# Sequence changes in a minibinder against a Rosales disease resistance protein

The target was a disease resistance protein from Rosales.

Target sequence: MSLLSDEAFPSMESLSGCHLLSKLVVEGKLQEDIRSRHSILHFLPESLAKLVLIRSEIKQDPMAILERLPNLRFLQLHNSYTGSKMVCSAHGFPKLETLKLISLFDVEEWNVKENSMPSLKILHIEGMRKLSLIPKGLKFVTTLRELSIRFMSQSFVDRIRVNEVGIEGEDLYKVRHVPSISFSSTYN

Starting binder sequence: DSSILFQALIEGWESAEVDIYVYDEDSTPENPLKYERKTGLTKEEVAELLNEALREGEARITLEKDKLTISPLEPDEDGIFMLFEFTRKSN

Predicted starting complex, target first:
């Protein structure tokens, strides 16, 4: 007897057989254990170039699976992960060019290992209210051209810029190489 | 090839109905260009519909309590936007 009273996404193991699929937007709750044979993240096809996850209620770090996608160029996580820690591993996301992290309210720590995201050009961080530190590993992402920071605390922003008297924030060294850094909707 | 995706998507949905909406640039949600409802579909027929929905290589999938929606990300080159809505009954 099945007790499927609450909706999780059905098993998506057949997605790996969809060789033409290049762009996927998924909105809605995924299965709780993303390491399961039935998790959509486990069976995303190698052809996938763009992935957007919205309101997914993922409880384990999705980066460990997603970073292996060989052709992924665009990743957006929007209110999709409820854990406290994210790790982007060395050599992970080999072709990723755009990363958008939006409304991941419970993430406290984001670690980027050296040689992660070697092609990254655009990083957007928005509404990550518990993230206190931008990852130090960003200093090695020399391809990064744009860093956009929105709805982050003043204390987070102040660590990344030069203050009124010319003193550099403690985290500015991590992103000094980035030609375009923008801030909007900063809050106290 | 997309038949494996179909098995994963429709597992547990054997009494589902499919509403197929076709929109053009002049359409509204209330007034589509075309509408068709299919019931009593075999697994093969659902797989063919999923293959059609995914053939452009781009998809939006939305899961709600008793509804699964699949559509392209954008209208096609003729401005046509086809949406598939699978509905199941609550127990």
């Amino acid at each position: 007897m099945s007790l499927l009273s609450d909706e999780a996404f059905p098993s998506m193991e057949s997605l790996s057989g969809c060789h033409l699929l290049s762009k996927l937007v998924v909105e809605g709750k995924l299965q709780e254990d993303i390491r399961s044979r039935h998790s959509i993240l486990h069976f995303l096809p190698e052809s996938l170039a763009k992935l957007v996850l919205i309101r997914s209620e993922i409880k384990q770090d999705p980066m460990a699976i997603l970073e292996r996608l060989p052709n992924l160029r665009f990743l957006q996580l929007h209110n999709s992960y409820t854990g406290s820690k994210m790790v982007c591993s060395a050599h992970g996301f080999p072709k990723l060019e755009t990363l958008k992290l939006i409304s991941l309210f419970d993430v406290e720590e984001w670690n980027v290992k050296e040689n992660s995201m070697p092609s990254l050009k655009i990083l957007h961080i928005e509404g990550m209210r518990k993230l206190s530190l931008i990852p130090k590993g960003l200093k090695f992402v020399t391809t990064l051209r744009e860093l956009s920071i929105r709805f982050m605390s003043q204390s987070f922003v102040d660590r990344i810029r030069v203050n009124e008297v010319g003193i550099e924030g403690e985290d500015l060294y991590k992103v000094r190489h980035v030609p375009s850094i923008s801030f909007s909707s900063t809050y106290n | 090839d997309s038949s494996i995706l179909f098995q994963a998507l429709i597992e547990g949905w054997e009494s589902a109905e499919v509403d197929i909406y076709v929109y053009d640039e002049d359409s509204t949600p209330e007034n589509p260009l075309k509408y068709e409802r299919k019931t009593g579909l075999t697994k093969e027929e659902v797989a063919e519909l999923l293959n059609e929905a995914l053939r452009e290589g781009e998809a939006r999938i939305t899961l709600e309590k008793d509804k699964l929606t699949i559509s392209p990300l954008e209208p096609d080159e003729d401005g046509i936007f086809m949406l598939f809505e699978f509905t199941r009954k609550s127990n």

All structures and binding effects described here were predicted by computation rather than measured.

Trial 1. In terms of predicted binding, T42S with A59V was an improvement over the starting design and became the running best. In the binder's third strand, V59 kept alanine's backbone hydrogen bonds to target K23 and V25, while loop position 42 had no lasting contact before or after. The pose shifted. Valine's preference for strands may have steadied the pairing, but neither change was tested alone.

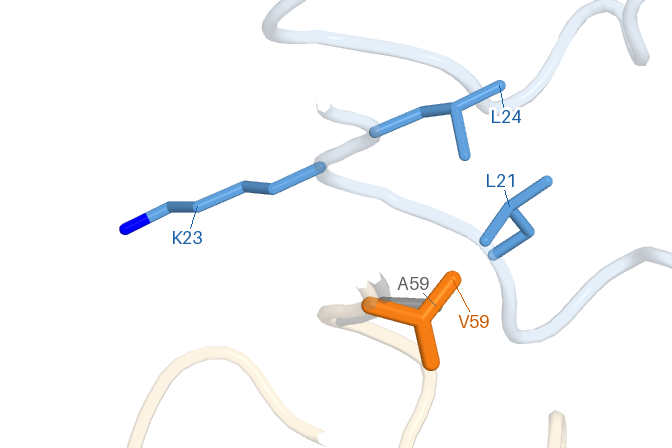
A59V near target L21, K23 and L24, with the old side chain gray, the new one orange and target residues blue. These views use one predicted model apiece and draw its polar contacts as dashes; the description keeps to bonds found in a majority of the models.

Trial 2. The binder with I61F, E64Q and L73M was expected to bind far less avidly than the running best. In the third strand, F61 retained packing against target L24 and backbone bonds to V25 and E27, and also reached target F9. Binder position 64 stayed clear, and loop residue M73 lay against target K23 and V25 as leucine had. The bulky ring may have forced the accompanying shift, which drew the first helix off target I40 and F43.

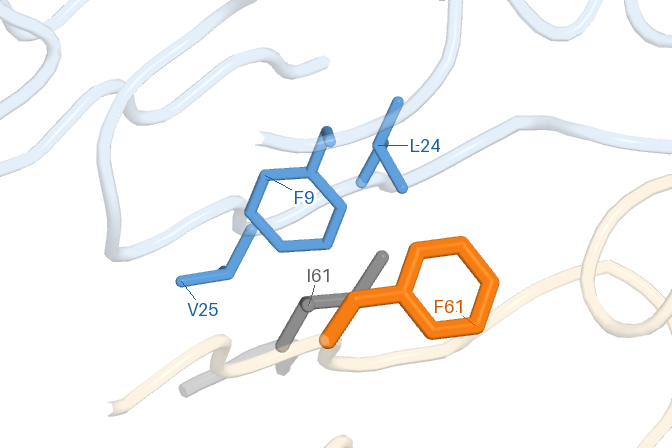
I61F beside target F9, L24 and V25.

Trial 3. Following L9F, E11Q and I61Q, the binder was predicted to bind much less tightly. No reliable pose emerged, so the new contacts were unknown. In the first helix, L9 had only grazed target I40, and E11 had made no stable contact. A polar glutamine at binder position 61 plausibly suited hydrophobic target L24 poorly, though the helix changes could also have contributed.

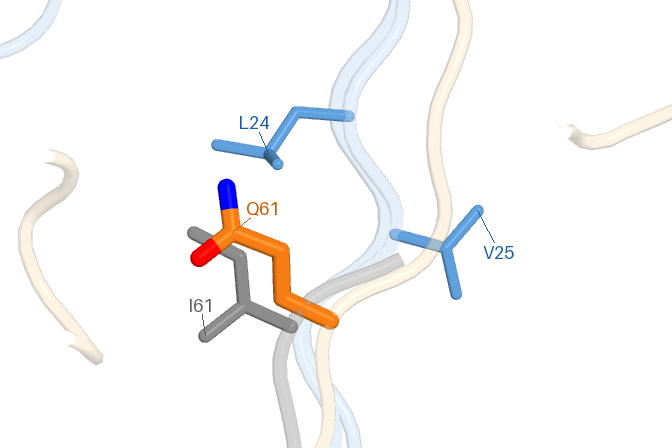
I61Q with target L24 and V25.

Trial 4. The computed affinity of the A8Q, E11D and E58L variant was far lower than that of the running best. Binder Q8 gained packing against target M12 and hydrogen bonds to E13, while D11 stayed unengaged. In the third strand, L58 lost glutamate's packing and salt bridge with target K23. That loss, or the first helix's move from target I40 and F43 toward L15, may have outweighed the new bonds.

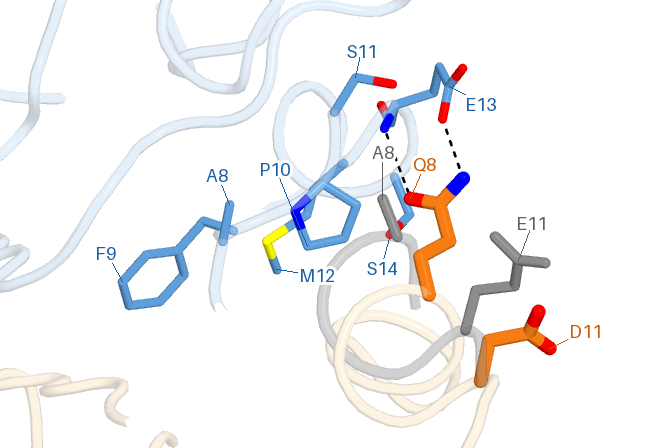
Binder changes A8Q and E11D beside target residues A8 through S14.

Trial 5. L5F with E58Y was predicted to leave the binder less able to bind the target. Binder Y58 still rested against target K23 but lacked the charge for a salt bridge. In the first helix, F5 traded target I40 and F43 for M12, L15 and C18. Either the missing charge or the repositioned helix could have been responsible.

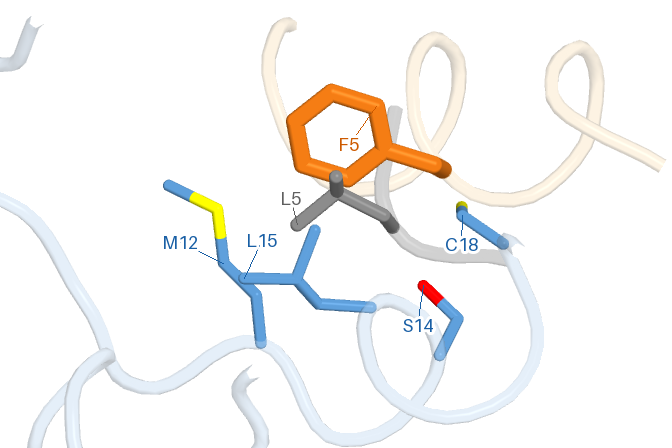
L5F near target M12, S14, L15 and C18, with the old binder overlaid on the new pose.

Trial 6. For modelled binding, L9V with I61Y was a large step backward from the running best. The binder could not be placed on the target with confidence, leaving no new contacts to compare. As in trial 2, an aromatic ring at binder position 61 may have been too bulky beside target L24, although L9V could not be ruled out.

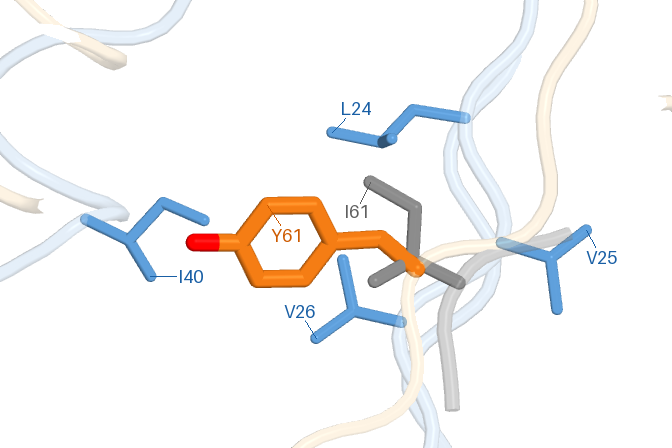
I61Y with target L24, V25, V26 and I40.

Trial 7. The binder carrying I61W and N91I was expected to bind much less avidly than the running best. W61 preserved the backbone pairing and the contact with target L24, and terminal position 91 remained uninvolved. The pose shifted and binder L5 lost target F43. These modest differences hardly explained the drop, but crowding at position 61 was again plausible.

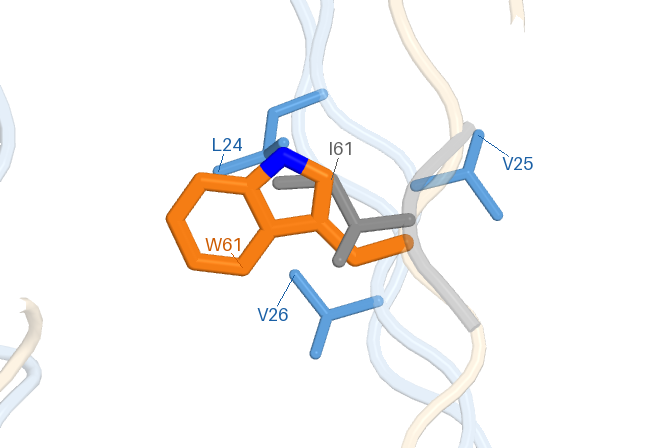
I61W next to target L24, V25 and V26.

Trial 8. Following S2D and I4D, the binder was predicted to bind about as tightly as the running best, which was retained. Neither aspartate, at the start of the first helix, engaged the target, and binder positions 4 and 5 both lost their packing against target F43. Those contacts were apparently dispensable, or were offset by the stability that acidic residues can lend a helix's amino end.

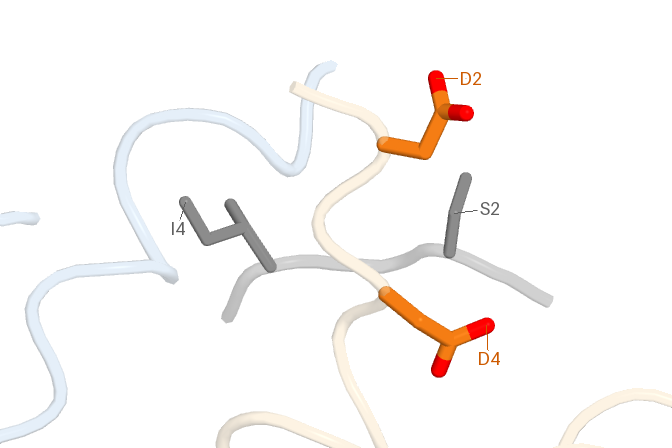
I4D and S2D, with the old binder overlaid on the new pose and no target residue near enough to draw.

Trial 9. The Q7V and L9N variant's modelled affinity was lower than that of the running best. Binder position 7 exchanged packing against target M12 for a backbone hydrogen bond to S14, and position 9 brushed target S11 instead of I40. Binder I4 and L5 left the hydrophobic patch formed by target I40 and F43. A polar asparagine may have made this helix face less suited to the patch.

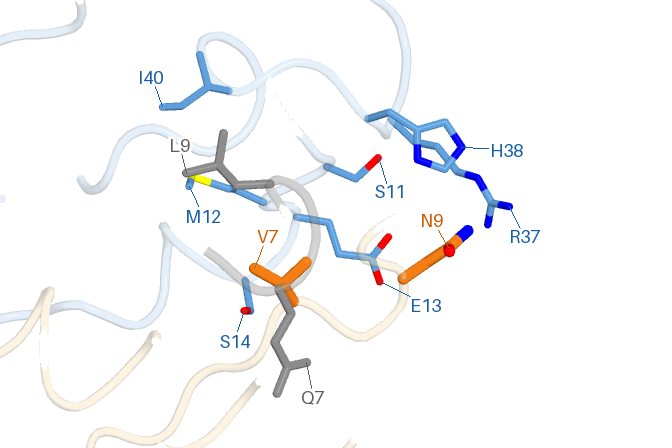
Q7V and L9N among target S11, M12, S14, H38 and I40.

Trial 10. Together, I4Q, A8W and L73N were predicted to leave the binder less able to bind. Binder Q4 still met target F43 and W8 reached I40, although binder L5 lost F43. Loop residue N73 only skimmed target V25, whereas leucine had covered both K23 and V25. Losing this nonpolar cover beside the paired strands was one possible cause.

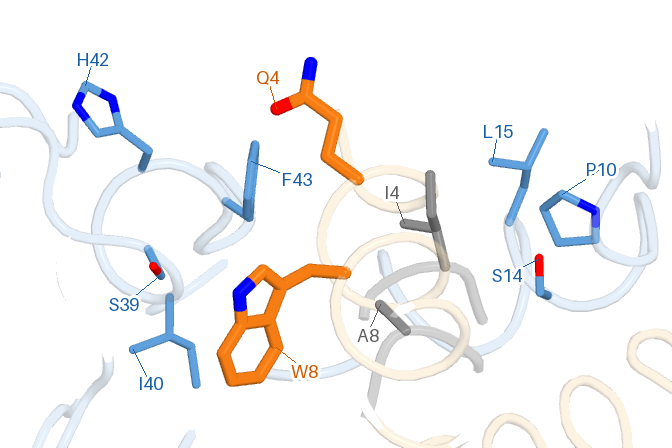
A8W and I4Q near target P10, L15, I40 and F43.

Trial 11. In terms of predicted binding, the combination of I4P, I61L and L63F was an improvement and became the running best. Binder position 63 had offered only backbone bonding to target E27; phenylalanine kept this and added packing against target V26, L30 and I40. Binder L61 preserved isoleucine's contacts, and P4 still met target F43. Filling a hydrophobic site with F63 was the likeliest explanation, though the changes were not separated.

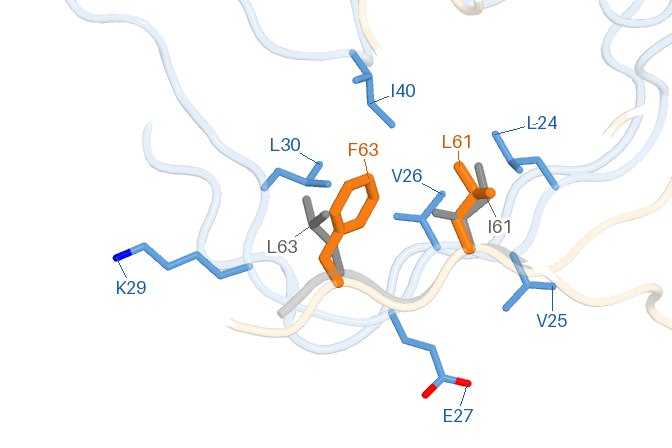
L63F and I61L with target L24, V26, E27, L30 and I40, the old binder overlaid on the new pose.

Trial 12. The binder with S2N and K38F was expected to bind about as avidly as the running best and was not carried forward. Binder position 2 lost a faint contact with target H19, while F38, in the second strand, gained one with target L4. This added hydrophobic contact near the target's amino terminus brought no evident net benefit.

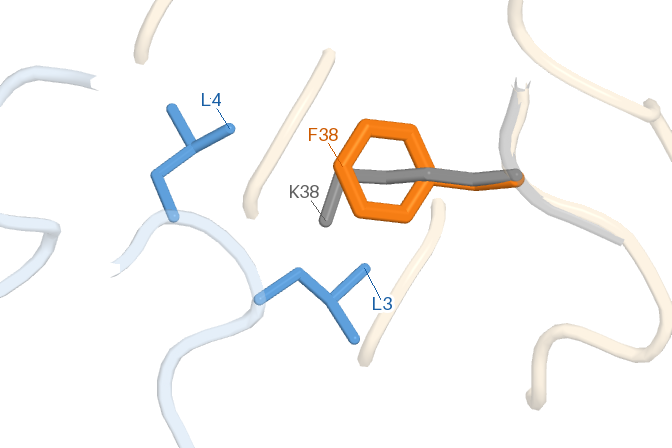
K38F beside target L3 and L4, with the old binder overlaid on the new pose.

Trial 13. Following E36W and G57L, the binder was predicted to bind far less tightly. Binder position 36 stayed off the target. In the loop before the third strand, L57 kept the backbone bonds to target S22 and K23 and reached L20, but the pose moved and binder F6 and L54 lost target C18. Glycine may have allowed a backbone turn that leucine strained.

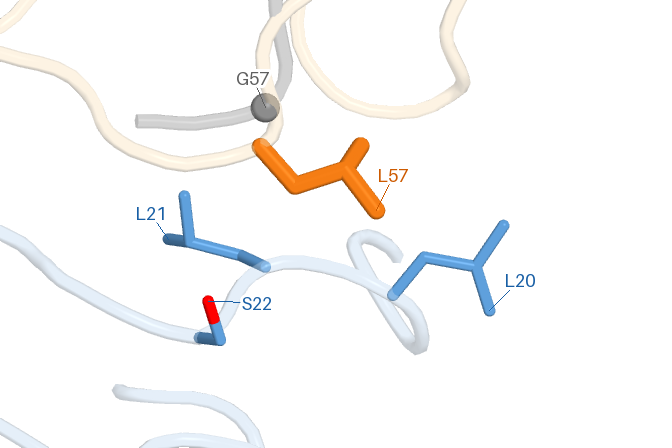
G57L near target L20, L21 and S22, with the old binder overlaid on the new pose.

Trial 14. The computed affinity of the S2N, W13Y and R55S variant was about the same as that of the running best, which stayed in place. Binder Y13 gained packing against target H38, while N2 and S55 made no lasting contacts and binder L54 lost target C18. The gain and loss may have cancelled, or both may have mattered little.

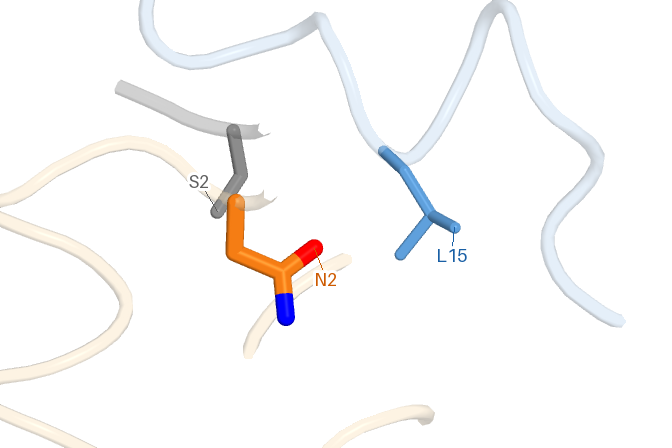
S2N with target L15.

Trial 15. A8L, E36W and E48D were predicted to leave the binder roughly as able to bind as before, and were not kept. Binder L8 extended its packing from target F43 to H38 and I40. W36 now lay along target E7, A8 and F9 and hydrogen-bonded to the E7 backbone. In the second helix, the shorter D48 lost target F9, and binder E58 lost its salt bridge. Broader contact thus did not ensure a predicted gain.

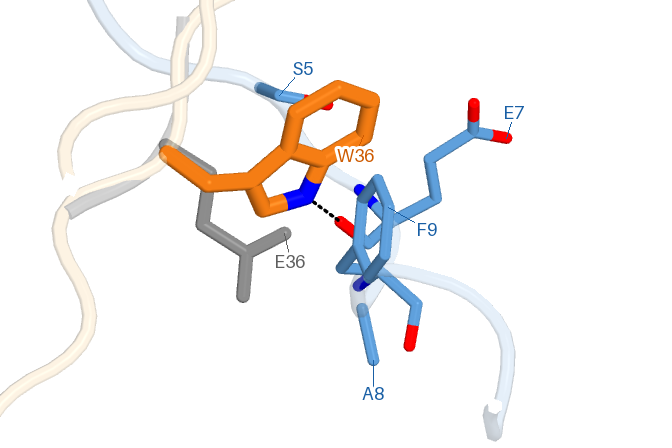
E36W beside target S5, E7, A8 and F9, with the old binder overlaid on the new pose.

Trial 16. For modelled binding, S2N with Y35E and E52M was an improvement and became the running best. Where serine had grazed target H19, binder N2 hydrogen-bonded to the backbone of H19 and L21 and lay against L20. Binder positions 35 and 52 remained out of contact, and the E58 salt bridge and the F6 and L54 contacts with target C18 were lost. An amide suits exposed backbone, but S2N had formed no such bonds in trials 12 and 14, so its companion changes may have helped by shifting the pose.

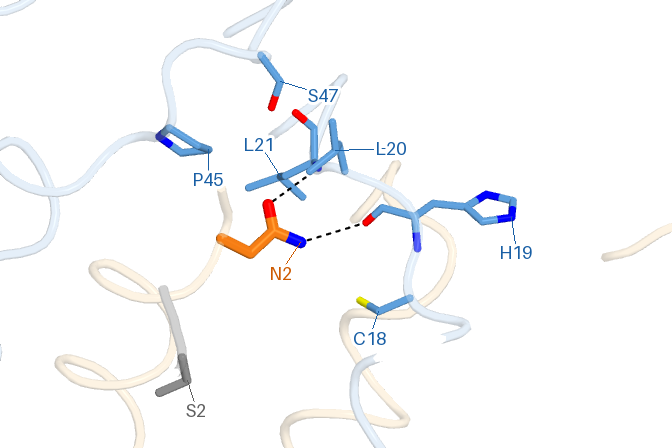
S2N near target C18, H19, L20 and L21, with the old binder overlaid on the new pose.

The best design overall came from trial 16 and was predicted to bind far better than the starting binder. It carried S2N, I4P, Y35E, T42S, E52M, A59V, I61L and L63F.

Final binder sequence: DNSPLFQALIEGWESAEVDIYVYDEDSTPENPLKEERKTGLSKEEVAELLNMALREGEVRLTFEKDKLTISPLEPDEDGIFMLFEFTRKSN

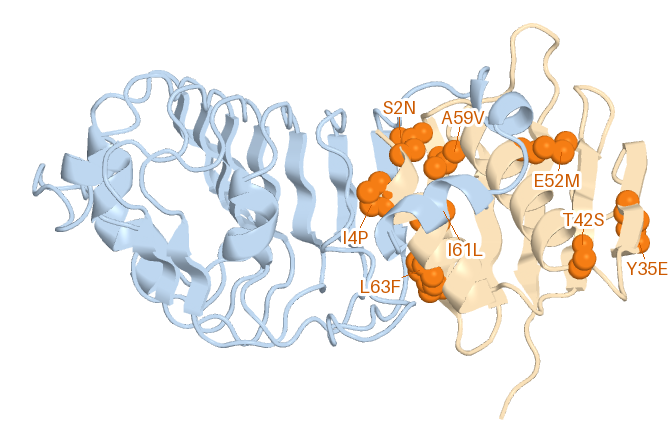
The final complex, with the target pale blue, the binder pale orange and side chains that differ from the start as orange spheres.

The predictions favored a binder whose residues 57, 59, 61 and 63 paired their backbone with target S22, K23, V25 and E27. Along this stretch, the preferred residues were glycine at 57, valine at 59, leucine or isoleucine at 61 against target L24, and phenylalanine at 63 against target V26, L30 and I40. Supporting contacts came from binder L73 over target K23 and V25, nonpolar first-helix residues against target I40 and F43, and, in a suitable pose, binder N2 bonded to the backbone of target H19 and L21.

The predictions disfavored variants with aromatic or polar residues at binder position 61, leucine at 57, asparagine at 73 or a replacement for L9. Variants lacking binder E58 also fared worse, although its salt bridge was absent from the best design. Because every trial combined changes, these preferences for individual positions remained inferences.